A phenylalanine stands among lysines on one helix of the target, an isochorismatase-like domain-containing protein from Parachlamydiales, placing an aromatic ring in positively charged surroundings. The binder is a nanobody, changed here one replacement at a time. Every structure and binding outcome below is a computer prediction, not a measurement.

Target sequence: MILPINLERSQTALLIIDMQDKIFATVDHGVDVLKAIFKTIKGFQALQIPIFISEQYPQGLGETLMDLKSLLRDQYSPWVKTTFSCLDDSIIKKYIEKSYIQQWVIVGLEAHICILQTAKGLLQAGKQVIVLNDAIASRSIYNFSIAIAEMRDLGIRISSSETILFELLKDSKQPEFKSISQMIKSCEC

Starting nanobody: QWQLVESGGGLVQAGGSLRLSCTASGFEVDFYINAWYRQTAGNEREWVAFITQSGVTNYAKSVKGRFTISRDNAKNTVYLQMNSLKPEDTAVYYCATFVVDLDSLDIYDYWGQGTPVTVSS

The predicted pose of the binder on its target:
């Protein structure tokens, strides 16, 4: 079993899970997670890598945060679901299975519910799954910690926004290097 | 220039109430997420409450049920109504606004100067 270790732009997509008003209002350190998600979105846009977003029952849980809608603009076309795993929704599952995307980078809410169950579903679908530790959250640090441990035990890659952006960039000679590097440094203030 | 100015702090007896105000200039408060933090001497700032652009609120466990965050868009002001105050609520209170710049890659944290609150027993 030999899988590509590194992410490749041509095989990668971002999946933003359930960054909705009422869910975001419940999590710890949500602002820091939101900053990491913004960095990841802007980096993926600069690298021209596809971005997908899901919403859980938005009639009851609200829509995606306005900050994210504004950043995504025309890319904001949410996969609406009532299932916890995106892969348990038949329409979403078909999109993912028919897609050329083999490497799924996951951010959003909540680490121990929709993130975990979607990551497991993607893994079972034969995909490489990368979850960004700095770009996910839960209501409870205990549930967050258990979710991370379970994902690692299953062979799901746990990484960070900065790590995967430089991995996708590969070389400081790339035209996107200056803007991505400057973005990462500005977010440290 | 973008500024946040807190007011309304002071000395109050335990069980009393205070209303903190945070008036913004240079931007509109309802375009961003607004929050209140507090800090006791020798400790890091602790999150107290936030309100999202759409008006959804949340609170730290230690203040839930006693404190209410709100805003008045016409006055460009964010409020923290603090009821049933306890001595452990004694701190300097800061309002904050978290700004995502859509034209650059920057995320800015704007902070007020702080307003001290003392709750005596």
């Amino acid at each position: 079993m030999i899988l590509p270790i590194n992410l490749e732009r041509s095989q990668t997509a971002l999946l933003i899970i359930d960054m909705q008003d009422k869910i975001f209002a419940t999590v710890d350190h949500g602002v820091d997670v939101l900053k990491a998600i913004f960095k990841t979105i802007k980096g993926f846009q600069a690298l021209q890598i596809p971005i997908f977003i899901s919403e859980q029952y938005p009639q009851g849980l609200g829509e995606t945060l306005m900050d994210l809608k504004s950043l995504l603009r025309d890319q904001y076309s949410p996969w609406v679901k009532t299932t916890f795993s995106c892969l348990d929704d038949s329409i979403i599952k078909k999109y993912i299975e028919k897609s050329y995307i083999q490497q799924w980078v996951i951010v959003g809410l909540e680490a121990h519910i929709c993130i975990l169950q979607t990551a497991k579903g993607l893994l079972q679908a034969g995909k490489q799954v990368i979850v960004l530790n700095d770009a996910i959250a839960s209501r409870s640090i205990y549930n967050f910690s258990i979710a991370i441990a379970e994902m690692r035990d299953l062979g799901i890659r746990i990484s960070s926004s900065e790590t995967i952006l430089f991995e996708l960039l590969k070389d400081s000679k790339q035209p996107e290097f200056k803007s991505i590097s400057q973005m990462i440094k500005s977010c440290e203030c | 220039q973008w500024q946040l100015v807190e007011s309304g702090g002071g000395l109050v007896q335990a069980g009393g109430s205070l209303r903190l105000s945070c008036t913004a200039s240079g931007f509109e408060v309802d375009f961003y997420i607004n929050a209140w933090y507090r800090q006791t001497a020798g400790n890091e700032r602790e999150w107290v409450a936030f309100i999202t652009q759409s008006g959804v609120t949340n609170y730290a466990k230690s203040v839930k049920g006693r404190f209410t965050i709100s805003r008045d868009n016409a006055k460009n002001t964010v409020y923290l109504q603090m009821n049933s105050l306890k001595p452990e609520d004694t701190a300097v209170y800061y309002c904050a606004t978290f700004v995502v710049d859509l034209d650059s890659l920057d995320i800015y944290d704007y902070w007020g100067q702080g307003t001290p609150v003392t709750v005596s027993s």

Residues are numbered sequentially along each chain, not by an antibody scheme. The starting nanobody serves as the current lead. It has no reliable placement on the target, so what its residues touch is unknown.

The first round makes the CDR2 replacement N58D, turning a neutral amide into an acid of similar size. When N58D is applied, binding is predicted to weaken. The variant has no dependable pose either, so contacts cannot explain the loss, and N58 stays.

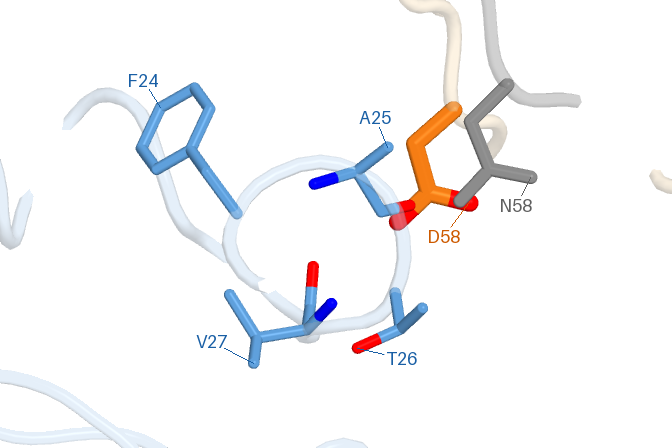
N58D near target F24, A25, T26 and V27, with the old side chain gray, the new one orange and target residues blue. The close-ups each come from a single predicted structure, whose polar contacts are dashed; some don't hold up in repeat predictions, and the text doesn't count them.

In CDR3, L102F exchanges a branched side chain for an aromatic ring. If the binder undergoes L102F, its complex is expected to form less readily. Placement remains uncertain, so a poor fit for the ring is only a guess. Leucine is kept.

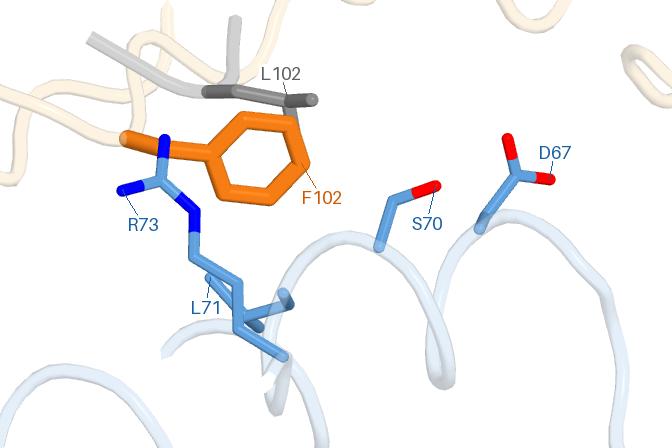
L102F with target D67, S70, L71 and R73.

Also in CDR3, D109L trades a negative charge for a hydrocarbon side chain. The variant behaves as a compromised binder in the prediction and is set aside, with no trustworthy structure to show why.

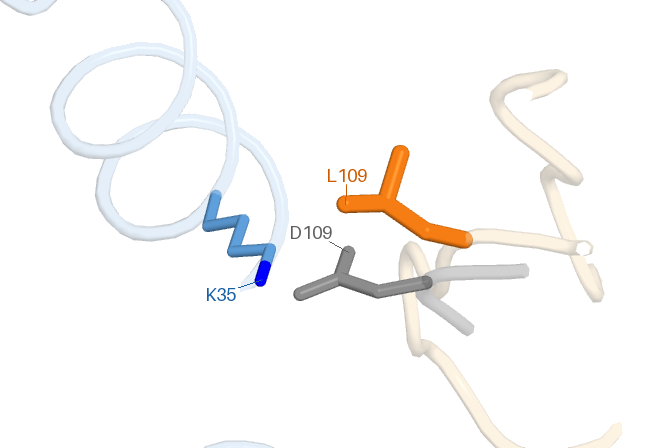
D109L beside target K35.

The binder is next changed by V100W, which puts a bulky indole in place of a small CDR3 valine. What follows for predicted binding is essentially no net effect. The pose is still unresolved, and the current lead keeps valine.

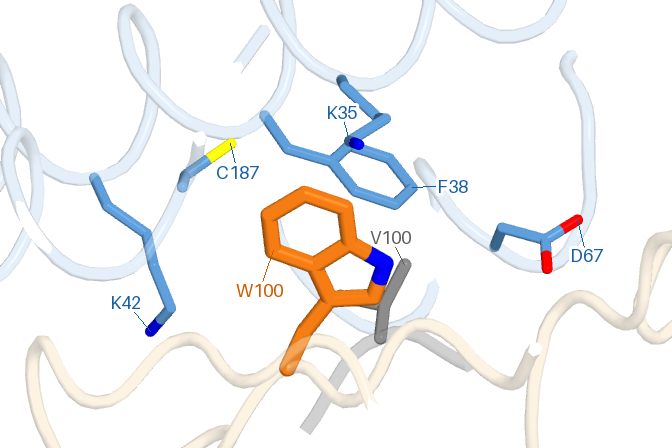
V100W with target K35, F38, K42, D67 and C187.

Replacement I107Y gives CDR3 a hydroxyl-bearing ring instead of a branched aliphatic group. Against the target, this variant is predicted to perform worse than the current lead. It offers no reliable contacts to interpret and is dropped.

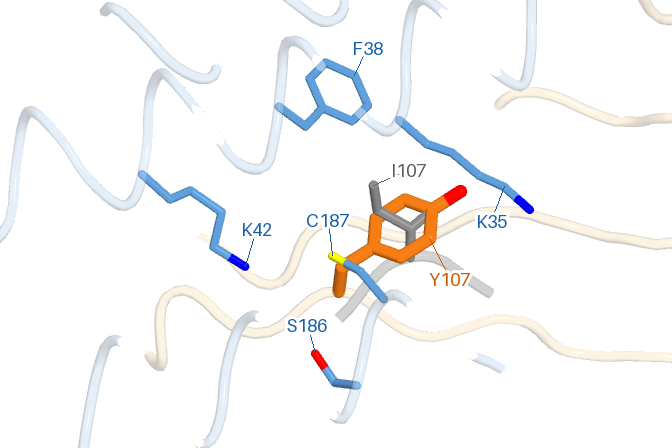
I107Y with target K35, F38, K42, S186 and C187.

Returning to the CDR3 aspartate, D109H substitutes a polar, mostly neutral imidazole. Carrying D109H, the binder is impaired in computed binding and still lacks a clear placement. Both leucine and histidine remove the negative charge, which suggests that it is useful here. D109 remains.

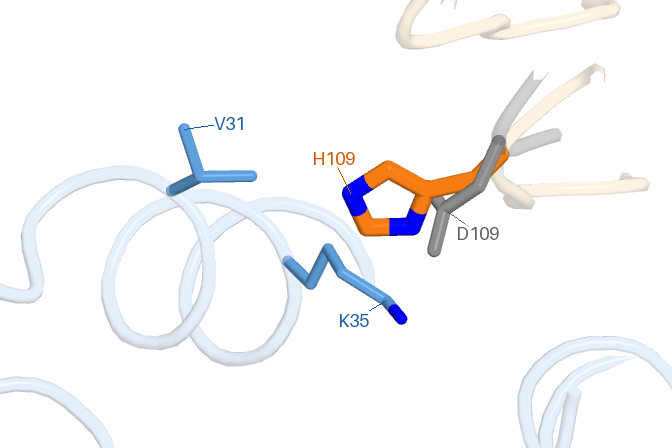
D109H with target V31 and K35.

Replacement I107M exchanges the CDR3 isoleucine, whose contacts are unknown, for a longer, unbranched side chain. With I107M applied, binding is expected to strengthen, and the variant becomes the current lead. A credible pose now appears: M107 rests against target F38, K42, M183 and C187, while its backbone hydrogen-bonds to target S186. Flexible methionine probably follows this surface in a way that neither branched isoleucine nor rigid tyrosine can.

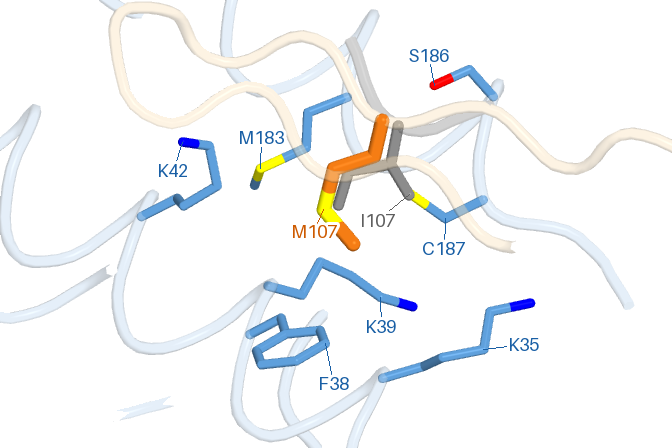
I107M, with the old binder laid onto the new pose, among target K35, F38, K39, K42, M183, S186 and C187.

Nearby in CDR3, L105 nestles against target K42, A46, S179, I180 and M183. If the binder undergoes L105D, the complex is predicted to form less readily. The aspartate hydrogen-bonds to target S179 and still touches M183, but gives up K42, A46 and I180, and binder M107 also loses target K42. A hydrogen bond apparently cannot repay the lost packing and the cost of stripping water from a charge. L105 is retained.

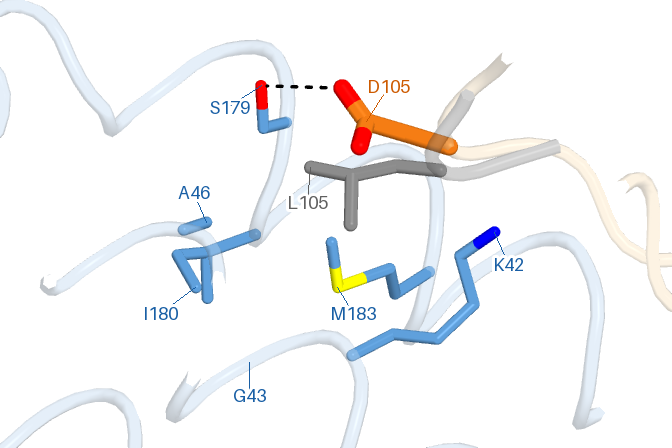
L105D with target K42, G43, A46, S179, I180 and M183.

In CDR2, T52 lies against target F24, and T52I makes it larger and nonpolar. The variant is modelled as roughly equivalent to the current lead. Isoleucine touches target D21 as well as F24, and the pose shifts. Binder I33 trades target L34 and F38 for F24, binder F50 trades target G30 for A25, and binder Q53 gains a hydrogen bond to target D67. These gains and losses may simply cancel, and T52 stays.

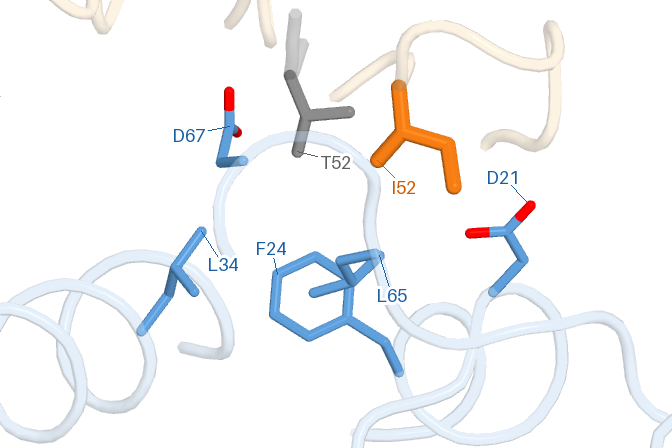
T52I with target D21, F24, L34, L65 and D67.

Its CDR2 neighbor Q53 hydrogen-bonds through its backbone to target D67. The binder is changed by Q53R, adding length and positive charge. What follows for predicted binding is severe impairment, and the replacement is discarded. The nanobody can no longer be placed reliably, so the cause is unclear. An opposite charge nearby is evidently no guarantee that arginine will help.

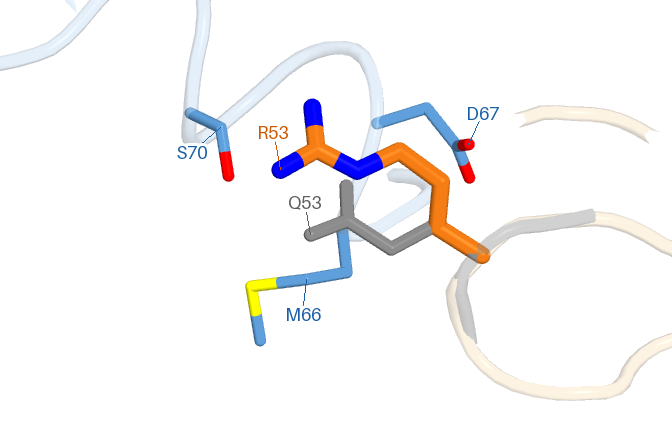
Q53R, with the variant laid onto the earlier design's pose, near target M66, D67 and S70.

Starting again from glutamine and its backbone bond to target D67, Q53T introduces a short side chain with a hydroxyl. This variant is predicted to perform better than the current lead and takes its place. T53 both hydrogen-bonds to and presses against target D67. Binder I33 also reaches that aspartate, and binder N58 meets target A25. A compact polar group likely suits this spot better than the long chains of glutamine or arginine.

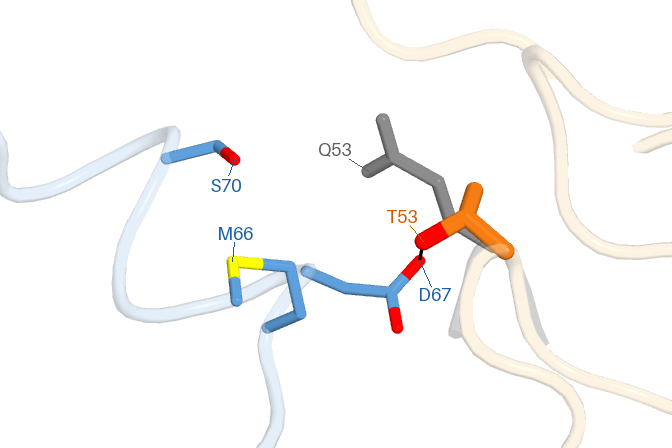
Q53T with target M66, D67 and S70.

In CDR3, the backbone of D101 hydrogen-bonds to target K42. Replacement D101E keeps the charge and adds a methylene. Carrying it, the binder is improved in computed binding and becomes the current lead. E101 makes the same backbone bond, so its own contacts do not explain the gain. Elsewhere, binder N58 exchanges packing against target A25 for a hydrogen bond to that residue's backbone, and binder I33 loses target L34. A subtle resettling of the interface may be responsible.

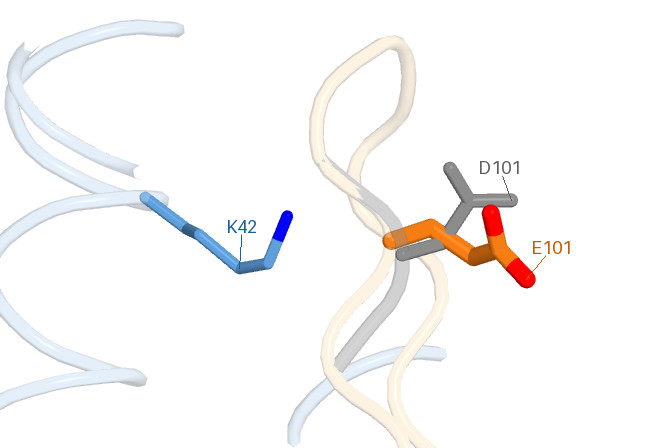
D101E beside target K42.

N34 in CDR1 makes no consistent contact with the target. When N34D converts its amide to an acid, binding is predicted to weaken sharply, so asparagine is kept. D34 makes no lasting contact either, but its neighbors rearrange. Binder F31 gains target F38 and D67, binder I33 regains target L34, and binder I33 and T53 both stop packing against target D67. The new charge may disturb how the loops are supported.

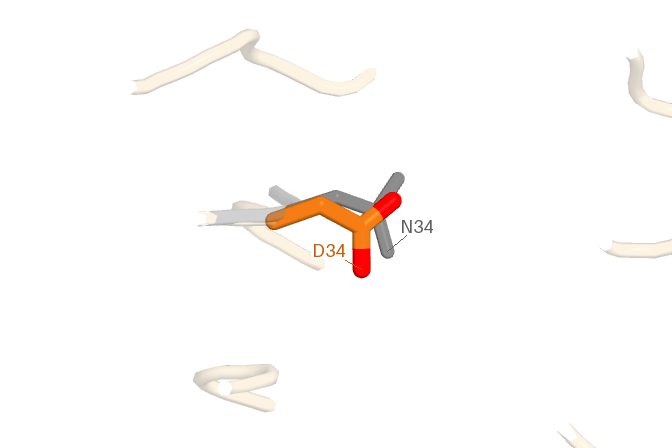
N34D, with no target residue close enough to be drawn.

T57 in CDR2 only grazes target A25. If the binder undergoes T57I, losing a hydroxyl, its complex is expected to form less readily. Isoleucine brushes the same alanine just as lightly, so the contacts leave this loss unexplained. Threonine, which may help the loop hold its shape, stays.

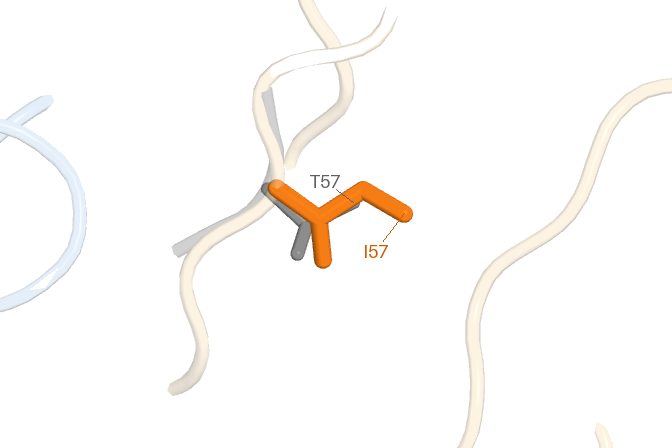
T57I, with no target residue near enough to show.

Y108 in CDR3 has no persistent partner on the target, and Y108R exchanges its ring for a flexible, positive side chain. The variant behaves as a compromised binder in the prediction and is not kept. Arginine finds no steady partner either. Binder I33 regains target L34 and binder N58 again packs against target A25, while binder V56 loses target L65. The effect is probably indirect, perhaps through weaker support for CDR3.

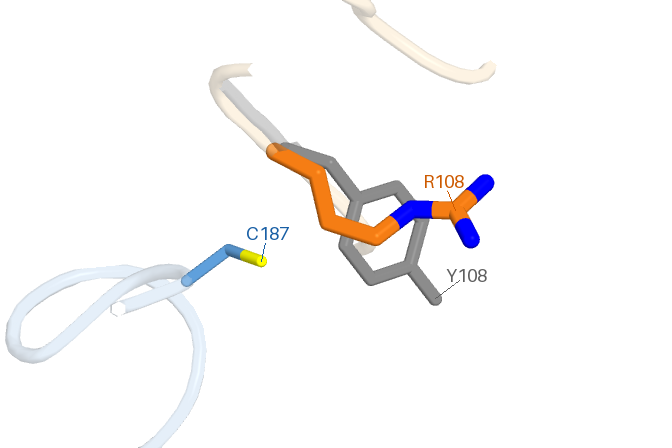
Y108R near target C187.

The best design overall carries Q53T, D101E and I107M. It is predicted to bind far better than the starting nanobody, with moderate confidence in its modelled interface.

Final nanobody: QWQLVESGGGLVQAGGSLRLSCTASGFEVDFYINAWYRQTAGNEREWVAFITTSGVTNYAKSVKGRFTISRDNAKNTVYLQMNSLKPEDTAVYYCATFVVELDSLDMYDYWGQGTPVTVSS

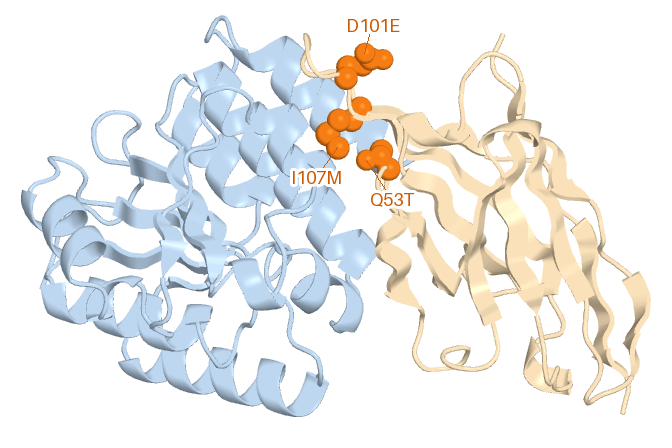
The whole final complex, with the target pale blue, the binder pale orange and the side chains changed by Q53T, D101E and I107M as orange spheres.

For this target, the predictions favor a CDR3 that lays aliphatic side chains across the helices. Flexible methionine at binder position 107 covers target F38 and M183, leucine at 105 meets target A46, I180 and M183, and binder V100 and L102 touch target L71. Acids border this patch: binder D103 pairs with target R73, and binder D109 with target K35, which may explain the preference for aspartate at 109. Glutamate is preferred to aspartate at binder position 101, although, like binder S104, it holds target K42 through its backbone.

In CDR2, the predictions favor compact polar groups, with threonine at 53 for target D67 and asparagine at 58 for the backbone of target F24, A25 and V27. Binder I33, W47, F50, V56 and F98 supply further nonpolar packing, with the aromatic rings gathered around target V31.

The predictions argue against the aromatic replacements tried at binder positions 102 and 107, aspartate at 34, 58 or 105, arginine at 53 or 108, isoleucine at 57, and removal of the charge at 109. Extra bulk at 52 or 100 brings no expected benefit, and even residues that make no steady contact with the target deserve care.